The target was a class II aldolase/adducin N-terminal domain-containing protein from Pseudomonas.

Target sequence: MHEELLQAAARLTTKGFFQQSGDSLSLLQPGSGLMLLLQQGGEVQQVALERPTDNLSRLHAEVYRLRGDVGAVATLSSRWSLQLGELGEAMPAVFDEQARHIGRSWAPATAQQLPALLAAGGNAGLVDGHLLALGVTRNRMLFNAELFEKCAMAYVLARLGGGRVRQVPWWVRLIAGRRLLKDQANAAASHAFGQPAAELGAY

Starting nanobody, numbered sequentially along the chain: QVQLQESGGGLVQPGGSLRLSCAASGSPFPLTLLGWYRQAPGKQREPVAISAIGGSAMYAEPVKGRFTISRDNAQNKVYLQMNSLKPEDTAVYYCWLQRIGSSDKSWGQGTQVTVSS

Structure prediction before any mutation:
Amino acid sequence: MHEELLQAAARLTTKGFFQQSGDSLSLLQPGSGLMLLLQQGGEVQQVALERPTDNLSRLHAEVYRLRGDVGAVATLSSRWSLQLGELGEAMPAVFDEQARHIGRSWAPATAQQLPALLAAGGNAGLVDGHLLALGVTRNRMLFNAELFEKCAMAYVLARLGGGRVRQVPWWVRLIAGRRLLKDQANAAASHAFGQPAAELGAY
Amino acid sequence: QVQLQESGGGLVQPGGSLRLSCAASGSPFPLTLLGWYRQAPGKQREPVAISAIGGSAMYAEPVKGRFTISRDNAQNKVYLQMNSLKPEDTAVYYCWLQRIGSSDKSWGQGTQVTVSS
């Protein structure tokens, strides 16, 4: 798990997502009450979910407390996601993959709003000026961060051009959303038994 | 708020069978974890079997192959079929529920299962 976290950080650094103060990554250690946490400029730390040591570790621990399906958390500073935050609005589901993997979107929010945001089941959005990205596994969190950035770029560019952006049809969102929630239910069950979630077979 | 009520516990000899039932008052959506925990005297409550709607059932290692969880979504019920019971299975069995995206858990009052000659 230590190496998996460092590999994730390296990938996100190469893409320009993990570069600034306030950027962070964590992986849940299922059944232990612990996470591995890496903050930008620091070293990997093992942190007890009940005893977070600072504001960033508190945010990660809060996510794991609120969402039994989540196995990986990131706070990131990706270019288009931050630009989306400046619009002050929730990004609509423009692509099927958004609805299938990220789920419900939210307008830029604060950490105090996390309980309401996370109860709705979404996996990515702006919180306290950073992209919060979640996944049932490390690889799903990485995928969701990168997908959100691509969607944010498309949406911001369309909005700056004065266009209206059309959501995918409601039945696509319904079907994709049910598939996502099924994956999350399976992950939560695995975590309840102290096991990591299985990597999702969509590849 | 969801209310949970267990039934079907009792005294049984080793090797016997019991079927626990849990009725949920309310309509749990397909995105709800339902399952069974147990607590033996002097021990912590532990997961036994968990069913996610549309997902796989999961079991604790000591009960795999002997216990089967099932659901009746039309009647809002979950069942635990317990076969080949052992004295080590003696515990209070609790039905529990957790909605996806919430840290809140709902528990039943428990039903006693005693496996003794």

All structures and changes in binding described here were predicted by a computational model, not measured.

The first candidate combined the binder mutations I50->L, I100->L and S103->N. In CDR2, I50 lay against target A189 and F193; in CDR3, I100 touched target A185 and A188, and S103 hydrogen-bonded to target R65. Predicted binding was reduced, and the starting design remained the parent sequence. The model could not place this nanobody reliably, so the loss could not be traced to any one mutation or contact.

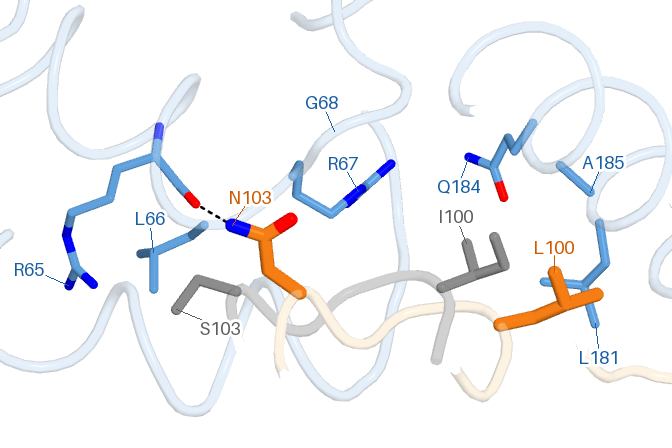
Binder mutations I100->L and S103->N, with old side chains in gray and new ones in orange, near target R65, R67, L181 and A185 in blue. These views use one predicted model apiece and draw its polar contacts as dashes; the discussion ignores those that don't recur across predictions.

The mutation L33->I changed a CDR1 leucine that rested on target A188. It was predicted to be harmful and was discarded. No dependable arrangement of the complex emerged. Isoleucine branches closer to the backbone than leucine and may have fitted less well against the target helix, though no contacts were available to support this.

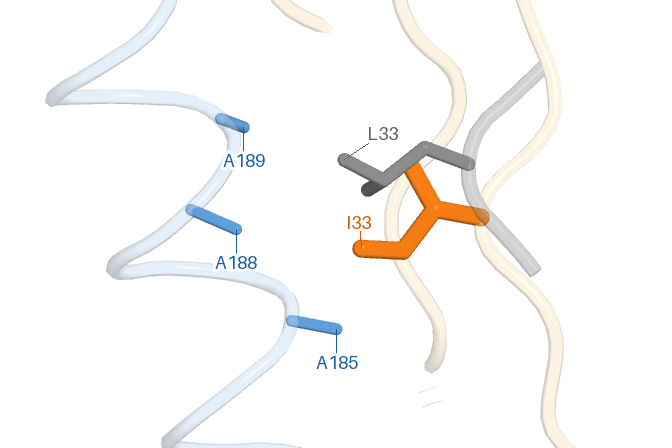
Binder mutation L33->I beside target A185, A188 and A189.

Next, G101->H replaced a CDR3 glycine that only grazed target L66, R67 and A119. Computed binding went up sharply, and this candidate became the parent sequence. The histidine lay against target R67, A119 and G121 and hydrogen-bonded to Q184. Elsewhere, binder I50 gained contact with target A192, while binder S56 lost its backbone hydrogen bond to target N186. The imidazole ring probably filled space that glycine had left empty, offering both a flat packing surface and a polar partner for the glutamine.

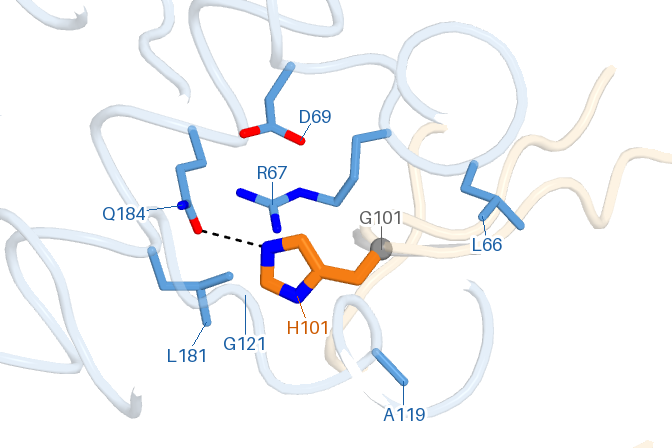
Binder mutation G101->H among target R67, A119, G121 and Q184.

The following candidate carried I53->T, G55->D and S103->T. Binder I53 touched target A185, G55 had no lasting contact, and S103 lay against target R65 and hydrogen-bonded to it. The predicted effect was positive, and all three mutations were carried forward. T53 still touched A185 and D55 remained unengaged, while T103 hydrogen-bonded to the R65 backbone and packed against both R65 and R67. Binder L33, I50 and I100 gained contacts with target A185, A189 and L181, respectively, although I50 left A192 and binder S102 lost a backbone hydrogen bond to target L66. Threonine may have helped by adding a methyl group while keeping a hydroxyl, but its contribution was not isolated.

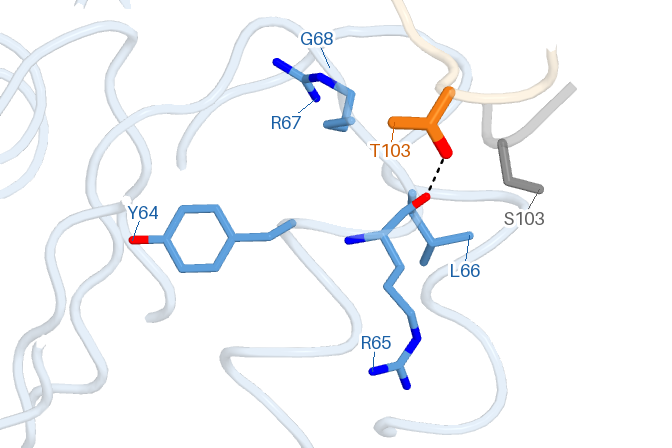
Binder mutation S103->T alongside target R65, L66 and R67.

In CDR2, Y59->L replaced a tyrosine that merely brushed target F193. Predicted binding was unchanged, and the parent sequence was retained. Leucine was similarly peripheral, and a new hydrogen bond from binder Y37 to the backbone of target A192 brought no evident benefit.

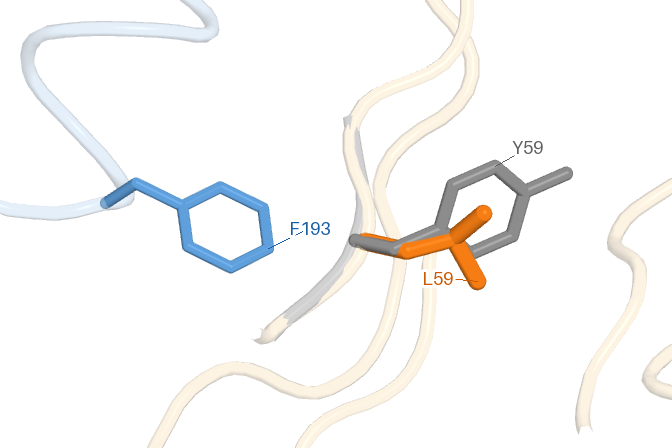
Binder mutation Y59->L near target F193.

The neighboring mutation M58->F altered a methionine lying across target A189, S190 and F193. It was predicted to be harmless but was not adopted. Phenylalanine kept A189 and F193 and exchanged S190 for N186, while binder L33 lost contact with A189. The gains and losses appeared to balance.

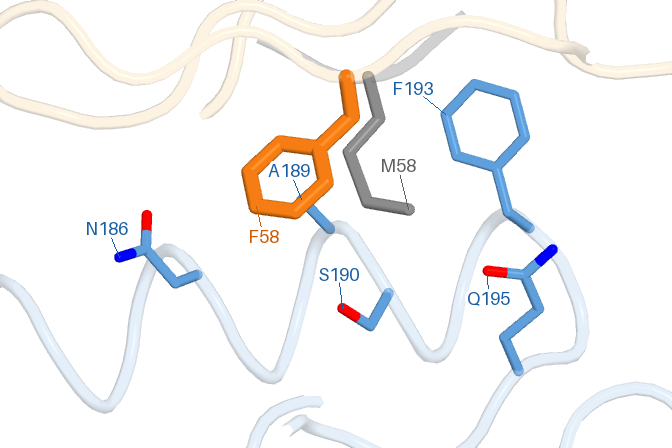
Binder mutation M58->F with target N186, A189, S190 and F193.

Another candidate joined L33->M, Q98->Y and H101->V. Binder L33 contacted target A185, A188 and A189, and Q98 skimmed target G68 and A188. H101 sat among target R67, A119 and G121 and held its hydrogen bond to Q184. This candidate was predicted to bind more weakly and was dropped. M33 kept the same alanine contacts, and Y98 packed against G68 and A188 and hydrogen-bonded to the G68 backbone, but V101 touched only target L181. Binder S102 and T103 lost their hydrogen bonds to the backbone of target G68 and R65, as S102 bonded to target A119 instead and binder I100 reached target R67 and D69. Removing the histidine plausibly shifted CDR3, although the other mutations could have contributed.

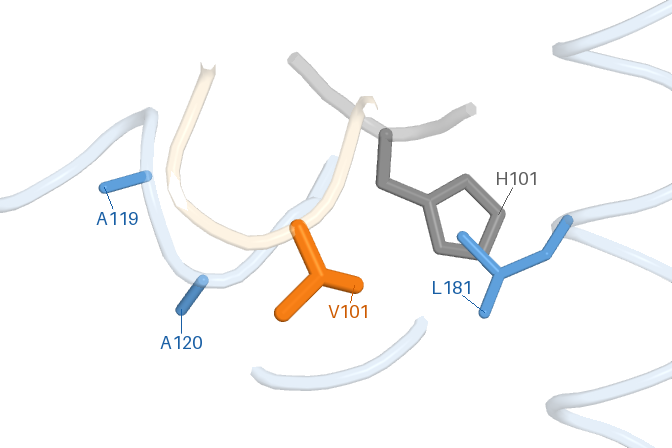
Binder mutation H101->V near target A119, A120 and L181, with the old binder superimposed on the new pose.

With Y59->I, the tyrosine at the fringe of target F193 was replaced again. Computed binding stayed about level, so tyrosine remained. Isoleucine hardly reached F193, and binder M58 lost contact with target S190. Together with the leucine result, this suggested that position 59 contributed little to the interface.

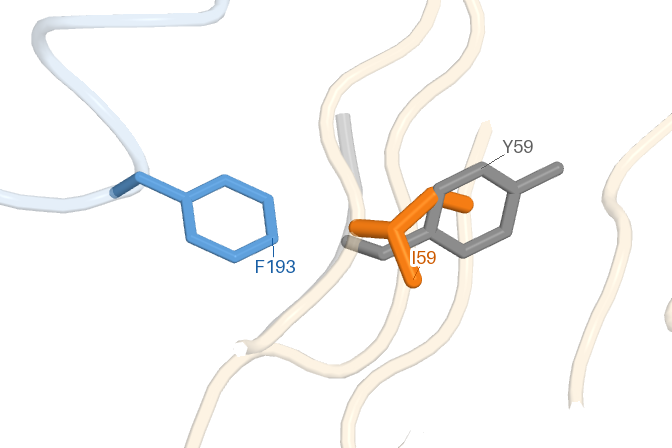
Binder mutation Y59->I near target F193.

The mutation S102->Y enlarged a CDR3 residue whose backbone hydrogen-bonded to the backbone of target G68. The predicted effect was neutral, and serine was kept. Tyrosine preserved the bond and added contact with target A119. A bond between backbones does not require a particular side chain, which probably explained the tolerance.

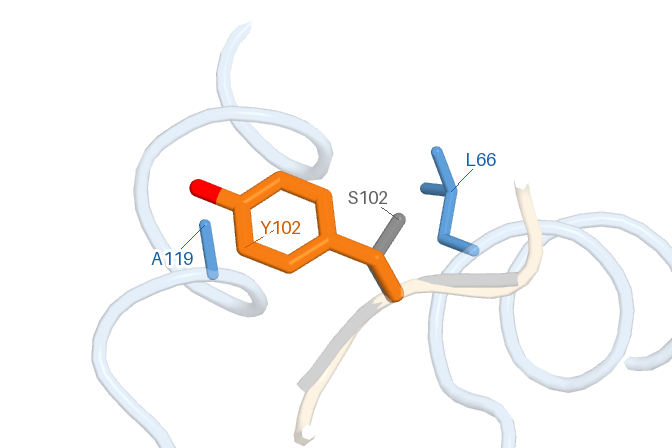
Binder mutation S102->Y beside target L66 and A119.

The mutations L33->W, Q98->Y and I100->A were then made together. Binder L33 covered target A185, A188 and A189, Q98 lightly touched target G68 and A188, and I100 rested on target L181, Q184 and A185. Computed binding went down steeply, and the parent sequence stood. The model found no trustworthy binding geometry. Tryptophan may have crowded the helix while alanine removed hydrophobic packing, but neither explanation could be checked against contacts.

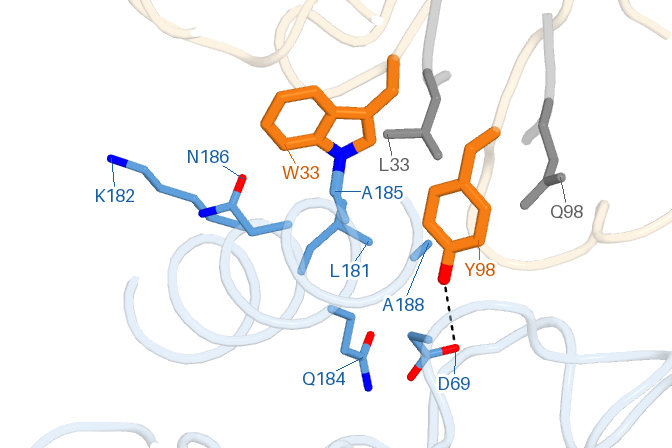
Binder mutations L33->W and Q98->Y near target D69, Q184, A185 and A188.

In the next candidate, A52->P changed a CDR2 alanine that touched target A185. Predicted binding was improved, and proline entered the parent sequence. P52 contacted target A185, N186 and A189, while binder L33 and T53 gave up their contacts with A185. The compact ring probably covered this stretch of helix better than a methyl group could, and it may also have stiffened the binder loop.

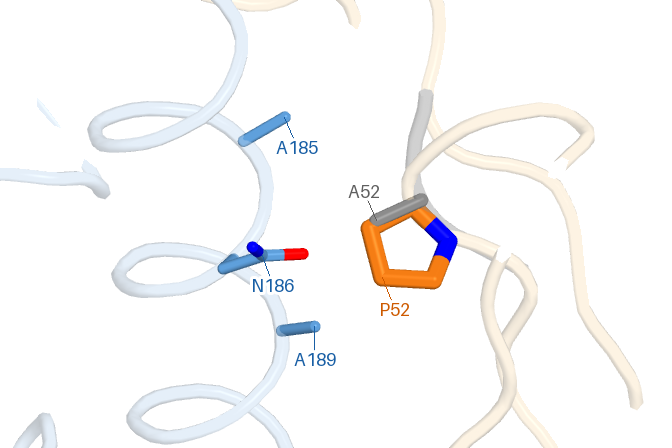
Binder mutation A52->P against target A185, N186 and A189.

On this new parent sequence, M58->F again replaced the methionine spanning target A189, S190 and F193. Predicted binding was essentially unchanged, and methionine stayed. This time phenylalanine retained all those partners and added N186. The wider contact brought no clear advantage, perhaps because methionine already covered the patch adequately.

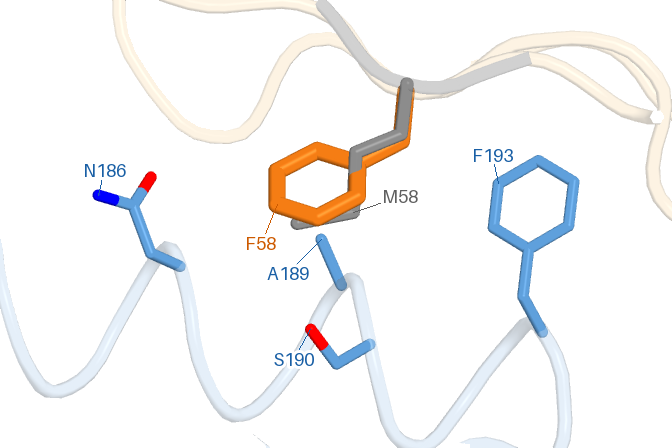
Binder mutation M58->F facing target N186, A189, S190 and F193.

A further candidate grouped F29->V, M58->F and K105->D. Neither F29 nor K105 had a persistent contact with the target, whereas M58 lay on target A189, S190 and F193. The combination was predicted to be harmless but was not carried forward. V29 and D105 remained unengaged, F58 traded S190 for N186, and binder W96 lost contact with target A192. Even the charge reversal was tolerated, presumably because it lay outside the interface.

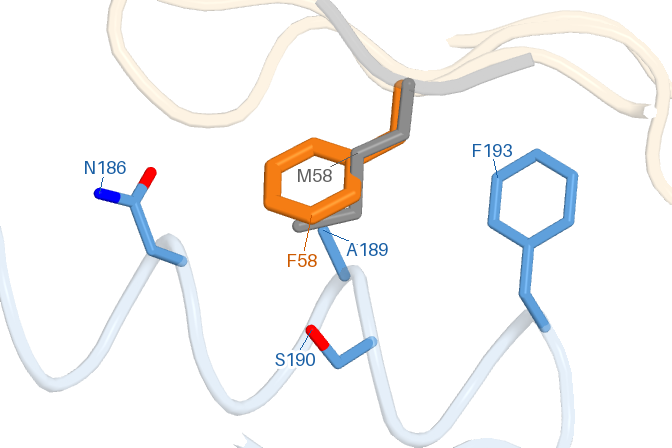
Binder mutation M58->F next to target N186, A189, S190 and F193.

The mutations I50->M, Y59->L and T103->L came next. Binder I50 packed against target A189 and F193, Y59 grazed F193, and T103 touched target R65 and R67 while hydrogen-bonding to the R65 backbone. The predicted effect was strongly negative, and the candidate was rejected. M50 shifted from A189 to A192 while keeping F193, L59 stayed marginal, and L103 touched only target L66. Binder T53 gained target K182, but binder W96 lost A192 and S102 lost its bond to G68. Since Y59->L alone had been neutral in an earlier parent sequence, the other two mutations were the likelier causes. Leucine lacked threonine's hydroxyl, and the longer methionine may have sat differently on the helix, but their effects were not separated.

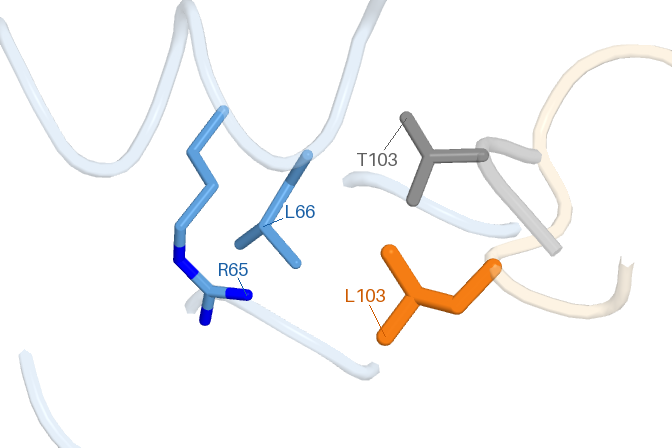
Binder mutation T103->L near target R65 and L66, with the old binder superimposed on the new pose.

In CDR1, L31->F replaced a leucine that leaned on target L181. Computed binding held steady, and leucine was retained. Phenylalanine made the same contact, suggesting that either hydrophobic side chain could serve.

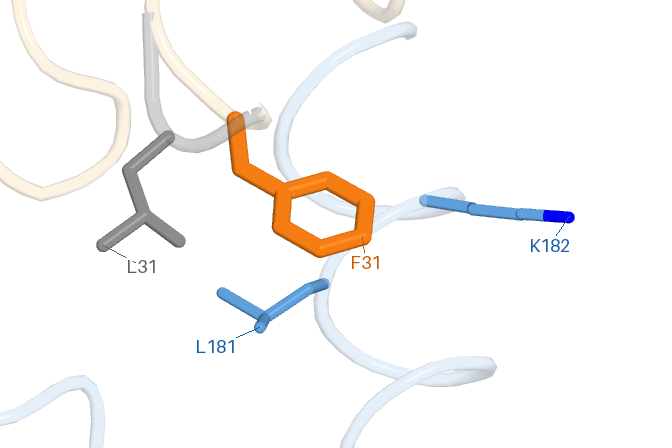
Binder mutation L31->F beside target L181 and K182.

The best design overall carried A52->P, I53->T, G55->D, G101->H and S103->T. It was predicted to bind far more tightly than the starting nanobody, and its interface was modelled with confidence.

Final sequence: QVQLQESGGGLVQPGGSLRLSCAASGSPFPLTLLGWYRQAPGKQREPVAISPTGDSAMYAEPVKGRFTISRDNAQNKVYLQMNSLKPEDTAVYYCWLQRIHSTDKSWGQGTQVTVSS

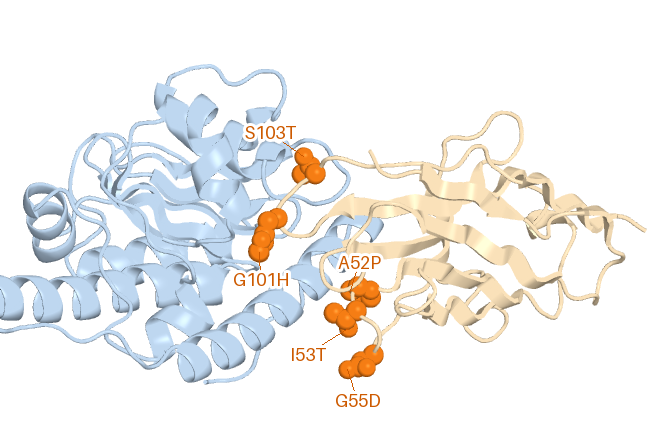
The whole final complex, with the target in pale blue, the binder in pale orange and side chains that differ from the start as orange spheres.

Taken together, the predictions favored a binder that covered the target helix from L181 to F193 with hydrophobic side chains. Binder L31, L33, P47, I50, P52, M58, W96 and I100 formed this surface, with proline preferred to alanine at position 52 and leucine to isoleucine at position 33. They also favored polar contacts from CDR3: a histidine at 101 that packed near target R67 and A119 and hydrogen-bonded to Q184, a backbone at 102 paired with target G68, and a small hydroxyl-bearing residue at 103 bonded to target R65.

Aromatic replacements at binder positions 31, 58 and 102 and aliphatic ones at 59 were tolerated without predicted gain. The changes to avoid were L33->I and, less certainly because they were tested only in combination, other replacements of L33, tyrosine at 98, substitutions of I50, I100 or H101, and loss of the hydroxyl at 103.